# Mutational analysis of a nanobody designed against MlaC

The starting design was a 124-residue nanobody (VHH) that could not be placed with confidence on its target, the phospholipid-binding protein MlaC from Gammaproteobacteria. All structures and effects on binding were computed from models of the interface, not measured.

Target sequence: MMFSFFIAVMSLFQTVNAQEDPVSVIKNTSDQLFKTLKEQKTVLKKDPNKVYGIVENILVPRFDFGTISQWVMGRSWRTATPAQRDEFTAEFKRLLINTYAGVLLDYSDEKLNVLPLPPNAAKGDEVTVRSEIISKDRPPIAINYSMIKANNRWMVYDVSVEGVSIVANYRSEIRELVSRNGIDGMIKVIKSKNK

Starting design: QVQLQESGGGLVQAGESLRLSCAASGGTFSNNGVGWFRQAPGKEREFVASISSSLGTTYAMDFVKGRFTISRDNSKNTLYLQMNSLKPEDTAVYYCAADVLPGEIRSNSRSAYWGQGTQVTVSS

This is the structural model for those sequences.
Amino acid sequence: MMFSFFIAVMSLFQTVNAQEDPVSVIKNTSDQLFKTLKEQKTVLKKDPNKVYGIVENILVPRFDFGTISQWVMGRSWRTATPAQRDEFTAEFKRLLINTYAGVLLDYSDEKLNVLPLPPNAAKGDEVTVRSEIISKDRPPIAINYSMIKANNRWMVYDVSVEGVSIVANYRSEIRELVSRNGIDGMIKVIKSKNK
Amino acid sequence: QVQLQESGGGLVQAGESLRLSCAASGGTFSNNGVGWFRQAPGKEREFVASISSSLGTTYAMDFVKGRFTISRDNSKNTLYLQMNSLKPEDTAVYYCAADVLPGEIRSNSRSAYWGQGTQVTVSS
């Protein structure tokens, strides 16, 4: 009977850990994505639905689209119904994937250089991971990831390209569309871009 | 590689209108931030107007507000600048530009590419 008690006590001291640090999240996700896209590039250039599926399966799990949608809608999020919130989140995710999938495919042969963090930068629950796309034929393109740690996972909630936040730009455009057309009208504009 | 070609420039009198066109070849630019810039003699190139690739919102600088209208026709792969109530100060070479990345075009973007330009001359 002593062995059963000892086994139970030993189980209580096991730690459950191995969280990818924020730099590793970006590097490993981009390596997986670009490898997958590059291996099938010729076929994928003729099949946008397959590119969409690959991006959705590899990238989307690392993005906090709930937080992104709240941020992009701004004040309109609070007045939106649950149905409007769900529809916006689904259509906005689709819009972002449709917008960037081709670019990701086209850049899949380029090198992504993910920069190390400054000392102590990841001590809190938010960090910016800096990177650049390096090409022989053009100047480097800066891409930075705003990340938040929630539930012991680092998730992306904004991307900036050449110093310009994608979320901030969409927030500005969404605010204008809601002002002119209401929330449903704004969602209709997004749906038409997705069609 | 997408290439841009401007057309529609020329000599006009103050108060008249011109419509500039920018045709893309070698691909489409429907998913690209696009815009118009201009450069007067002896001056730096300056931003005039843009249309975003994301939700299609337009922006024009205050010095052309109400006079210039940017638009695009994705079926013709063409960007337009309607220039009304032209002034001698509008005399410049007009360039269209596109960013290889989606979103809005920026004057200092390293990912932007340019047409060769079209001359607009406005006499008093």

Residues are numbered sequentially along each chain, not by an antibody convention. Each design was made from the best one so far, termed the parent.

## 1. L55V

The L55V variant was predicted to be less able to bind the target than the parent. The mutation shortened a hydrophobic CDR2 side chain, but neither design had a reliable pose from which to explain the loss.

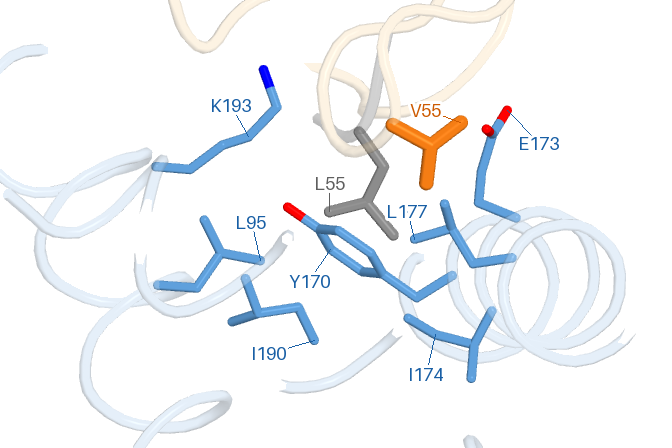
L55V, with the old side chain in gray, the new in orange and target residues, including L95, Y170 and E173, in blue. The close-ups each come from a single predicted structure, whose polar contacts are dashed; the text follows the consensus of the predictions, so the two can differ.

## 2. T57Y

The T57Y complex was modelled as less tightly bound than the parent. An aromatic ring in place of this small CDR2 side chain left the nanobody's position uncertain, and threonine was retained.

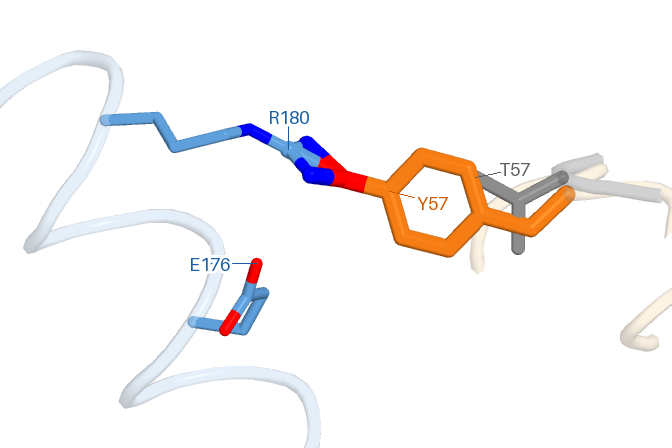
T57Y near target E176 and R180, with the old binder superposed on the new pose.

## 3. S54N/L55R/V100D/R110Y

S54N/L55R/V100D/R110Y impaired predicted binding. The set redistributed charge across CDR2 and CDR3 and removed two aliphatic side chains. No dependable interface emerged, and it was discarded.

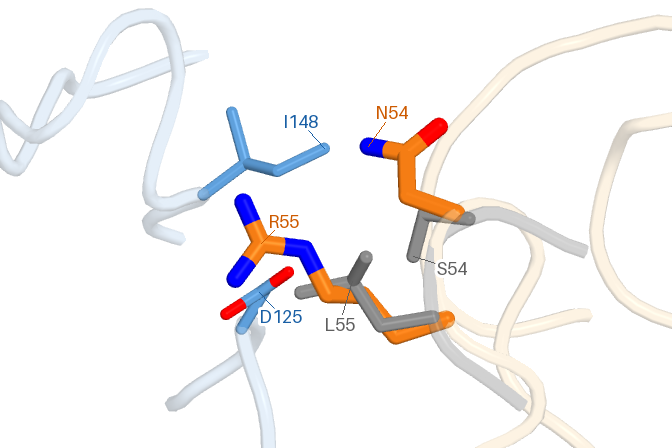
L55R and S54N near target D125 and I148, with the old binder superposed on the new pose.

## 4. S53A

S53A was expected to leave the nanobody a weaker binder and was not kept. It removed only a CDR2 hydroxyl group, whose role could not be judged without a settled pose.

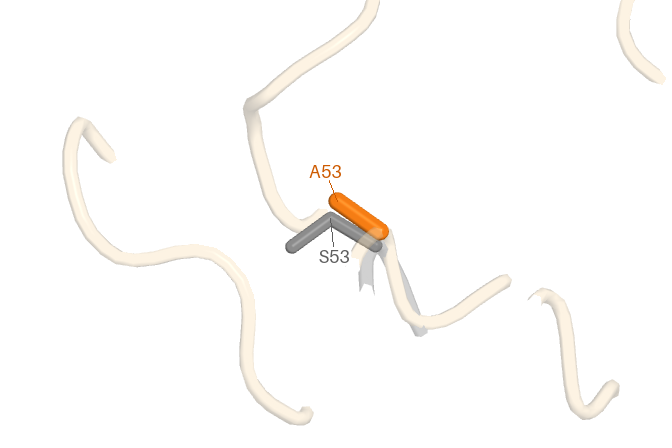
S53A, with no target residue near enough to be drawn.

## 5. S52N/L55F/L101P/P102R

The S52N/L55F/L101P/P102R variant was computed to bind less tightly than the parent. It enlarged two CDR2 side chains, moved the CDR3 proline one place earlier and added a positive charge. Its placement remained unresolved, and the parent stood.

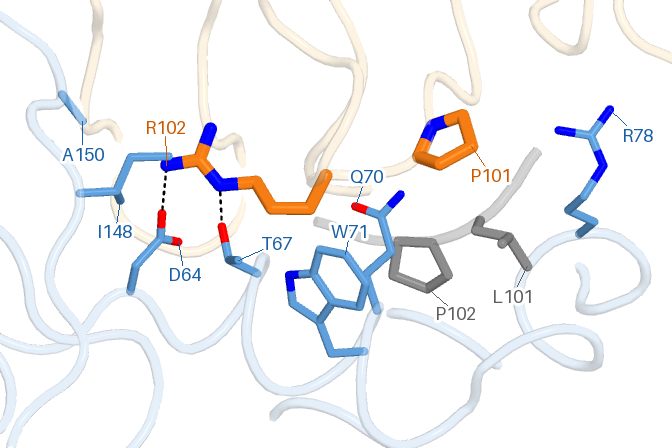
P102R and L101P near target D64, Q70 and W71, with the old binder superposed on the new pose.

## 6. G56K

G56K weakened predicted binding and was dropped. Lysine brought charge and reduced backbone freedom to CDR2, but there were no trustworthy contacts to show whether either mattered.

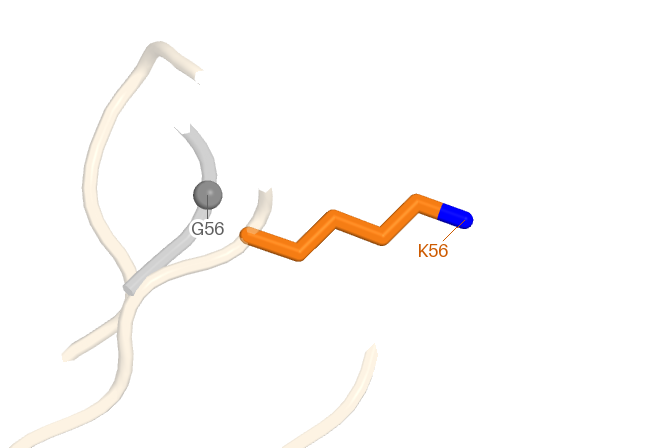
G56K, with the old binder superposed on the new pose and no target residue near enough to be drawn.

## 7. N31S/V100L/L101P/P102G

The N31S/V100L/L101P/P102G variant was predicted to be better able to bind and became the parent. The nanobody now adopted a defined pose. In CDR1, S31 lay against target T99. In CDR3, L100 packed against the target's strand residues I141 and V161, P101 rested on target V103 in a helix, and G102 grazed target Y100 and N169.

Leucine and proline plausibly suited this aliphatic surface, while glycine may have let the loop turn. No single mutation could be credited, however, and L101P had also been part of the rejected design 5.

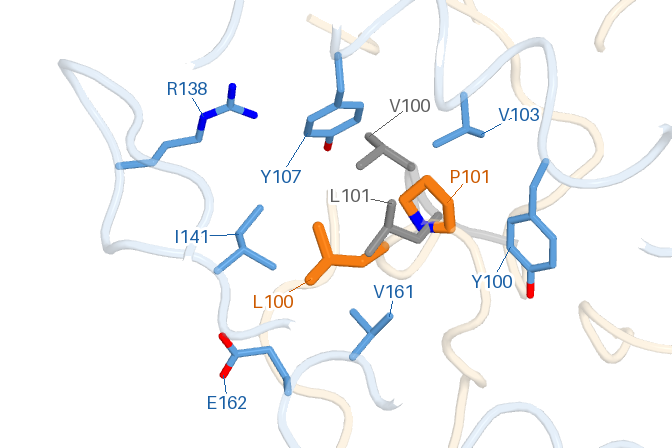
L101P and V100L among target residues including V103, Y107, I141 and V161.

## 8. S54R

The S54R complex was modelled as less tightly bound than the parent. Binder S54, in CDR2, had contacted target Y170 and hydrogen-bonded to target E173. With arginine the pose became uncertain, so serine was kept. Although its charge complemented the glutamate, the long polar side chain may have been difficult to accommodate.

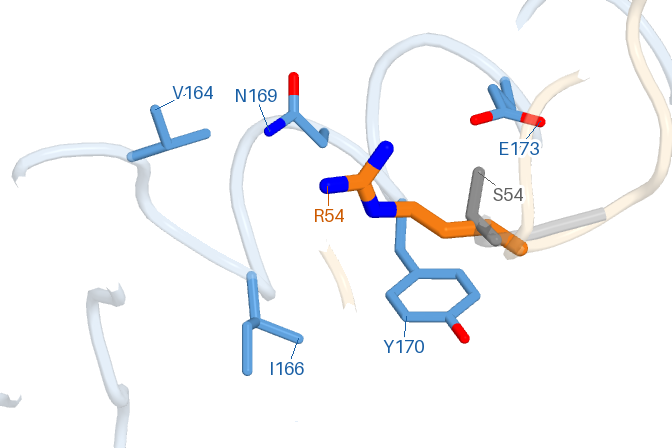
S54R with target V164, I166, N169, Y170 and E173.

## 9. G103R

G103R greatly improved predicted binding and was carried forward. The CDR3 glycine had made no consistent contact. Arginine hydrogen-bonded to the backbone of target V161 and E162 and lay against both, as well as target V164. Elsewhere, binder S31 gained contact with target Y100, and binder L100 with target E162.

Arginine probably suited this site because its guanidinium group could donate hydrogen bonds to backbone carbonyls while its aliphatic stem covered the valines.

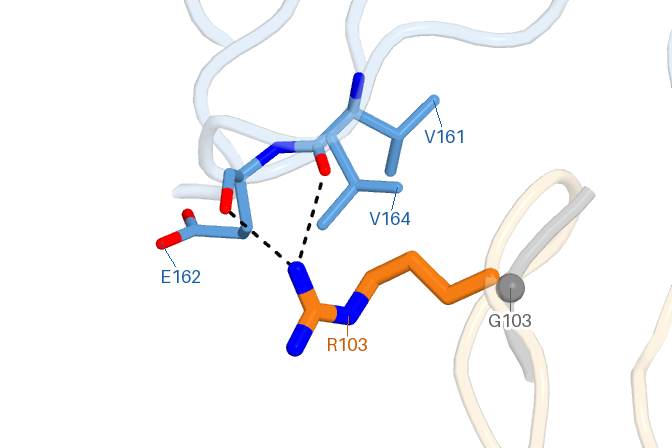
G103R with target V161, E162 and V164.

## 10. S54L

S54L was expected to leave the nanobody about as able to bind as before, and the parent was retained. Leucine gave up serine's hydrogen bond to target E173, kept the contact with Y170 and reached target F92, L95 and T99. Its binder neighbour L55, however, lost both its packing against Y170 and its backbone hydrogen bond to E173. The gains and losses appeared to cancel.

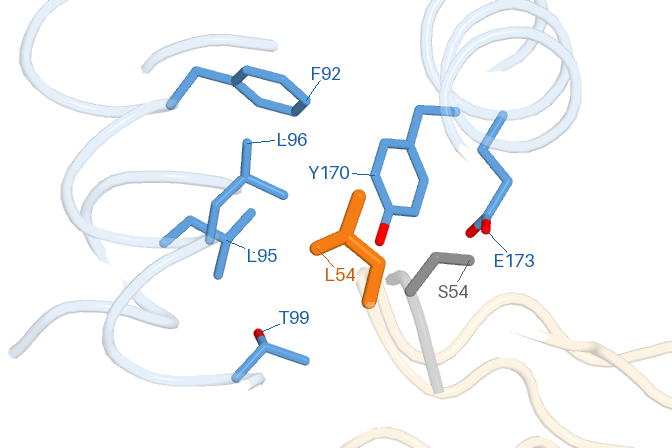
S54L among target residues including F92, L95, T99 and Y170.

## 11. S31F/S54Y/T57K/L100Y

The S31F/S54Y/T57K/L100Y variant was computed to bind far less tightly than the parent and was rejected. Binder F31 kept contact with target T99 but not target Y100. Binder Y54 lay against target I166, N169 and Y170, without serine's hydrogen bond to E173. Binder K57 bonded through its backbone to target E173, threonine's former partner, and formed a salt bridge with target E176.

In CDR3, the new tyrosine only brushed target R138, P139 and I141, whereas leucine had packed against I141, V161 and E162. Hydrogen bonds from binder T28 to target D106 and from binder R103 to target V161 also disappeared. These losses apparently outweighed both the salt bridge and the separation of binder E104 from the like-charged E173, although no one mutation could be blamed.

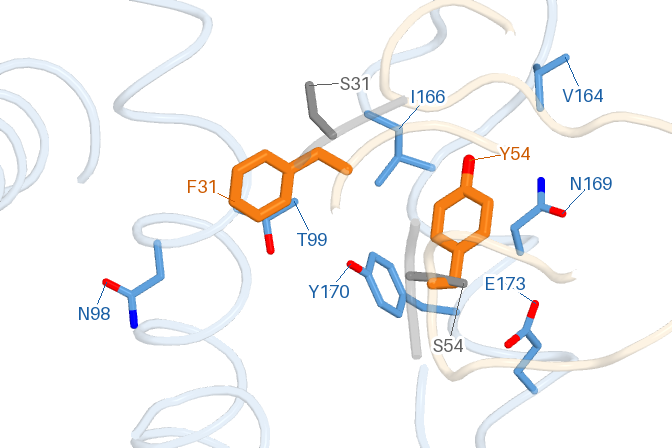
S54Y and S31F among target residues including T99, I166, N169 and Y170.

## 12. S52N/L55V/G56R/P101L

S52N/L55V/G56R/P101L severely impaired predicted binding and was not adopted. In the parent, binder S52 hydrogen-bonded to target E173, while binder L55 packed against target Y170 and E173 and bonded through its backbone to E173 and K193. Binder G56 skimmed those last two residues, and P101 met target V103. The variant had no reliable pose, perhaps because CDR2 and CDR3 contacts were disturbed together.

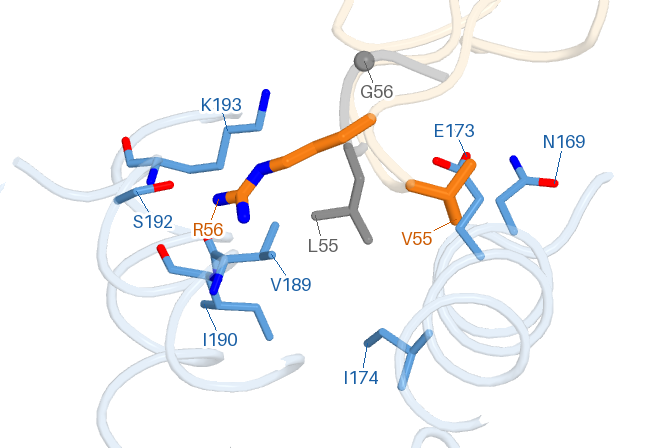
L55V and G56R near target E173, I174 and K193, with the variant superposed on the parent's pose.

## 13. S52N/S54F/L55Y/E104L

The S52N/S54F/L55Y/E104L variant was predicted to be much less able to bind, and the parent stood. E104L removed a CDR3 negative charge close to target E173, which in principle should relieve repulsion. Yet the other mutations replaced CDR2 residues that hydrogen-bonded to that glutamate, and the nanobody could no longer be placed confidently. The bulkier loop may have crowded the target helix, but the effect of E104L alone remained unknown.

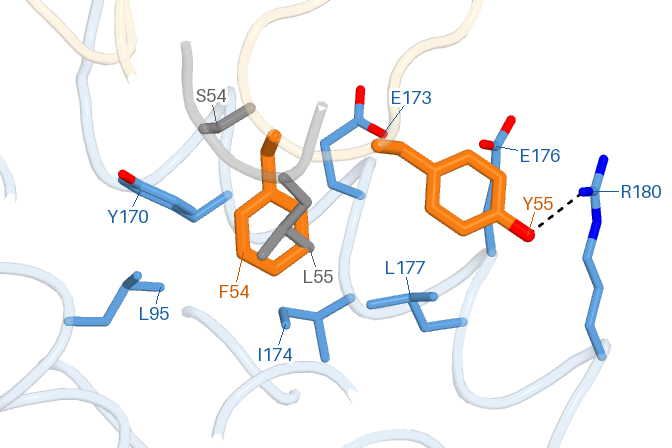
L55Y and S54F among target residues including L95, Y170, E173 and L177.

## 14. R103W

The R103W complex was modelled as far less tightly bound than the parent, so arginine was kept. Without its backbone-directed hydrogen bonds and its packing along target V161, E162 and V164, the pose became uncertain. Since both glycine and tryptophan fared much worse here, the site seemed to favor arginine's flexible reach, charge or hydrogen-bond donors over bulk alone.

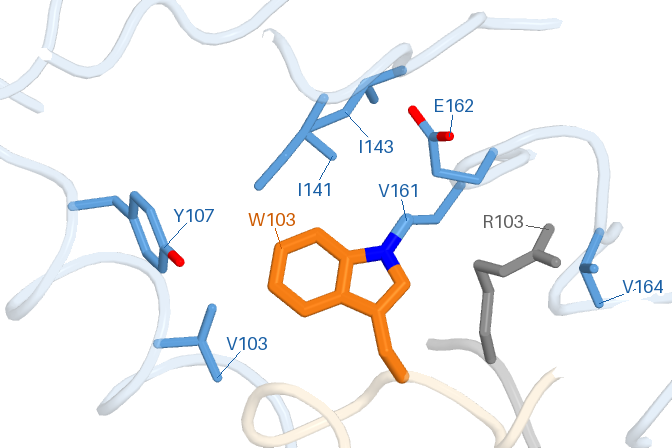
R103W among target residues including I141, V161, E162 and V164.

## 15. S54G

S54G improved predicted binding and was adopted. Glycine gave up serine's hydrogen bond to target E173 and its packing against Y170, only lightly touching target L95, T99, Y170 and K193. Binder L55 lost its backbone hydrogen bonds to E173 and K193 but gained packing against L95, and binder S31 reached target V103.

The benefit was probably indirect, with a smaller, more flexible residue letting its neighbours settle against hydrophobic surface. This reading also fitted S54L, which added contacts of its own at the expense of L55, and the poorer designs carrying other larger residues here.

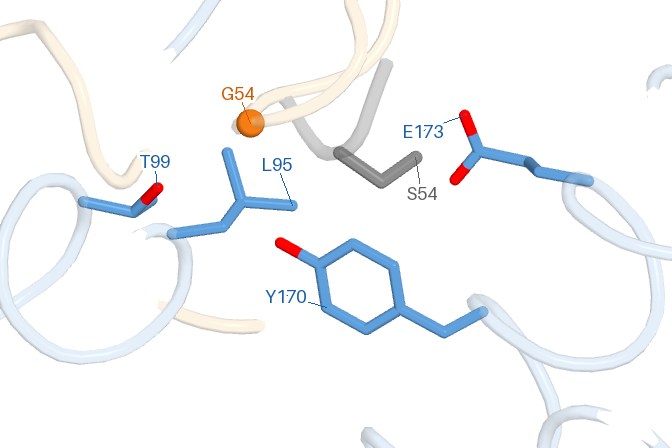
S54G with target L95, T99, Y170 and E173.

## The final design and the preferences of MlaC

The best design was design 15, which carried N31S/S54G/V100L/L101P/P102G/G103R. It had a confidently modelled interface and was predicted to bind far better than the starting design.

Final sequence: QVQLQESGGGLVQAGESLRLSCAASGGTFSSNGVGWFRQAPGKEREFVASISSGLGTTYAMDFVKGRFTISRDNSKNTLYLQMNSLKPEDTAVYYCAADLPGREIRSNSRSAYWGQGTQVTVSS

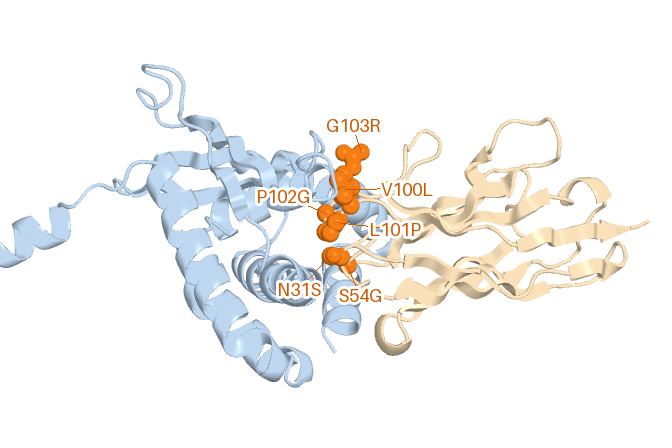
The final complex, with the target in pale blue, the binder in pale orange and side chains that differ from the start as orange spheres.

The predictions favored a binder that engaged MlaC with all three loops. In CDR3, the clearest preference was for arginine at 103, bonding to the backbone of target V161 and E162. Nearby, the favored arrangement placed an aliphatic L100 against target I141 and V161 and a compact P101 against target V103 and Y107, followed by glycine, although these were never tested singly.

In CDR2, the models favored glycine at 54 beside a hydrophobic L55, which contacted target L95, Y170, E173, I174 and L177. The small hydroxyl-bearing S52 and T57 hydrogen-bonded to target E173. CDR1 likewise used small polar residues: T28 bonded to target D106 and the backbone of target G102, S30 bonded to the backbone of target T99, and S31 lay against target T99, Y100 and V103.

The predictions argued against tryptophan or glycine at binder position 103, arginine at 54, and enlarging several interface residues at once. A new salt bridge or extra packing brought no predicted advantage in the designs that paid for it with much of a neighbouring residue's fit.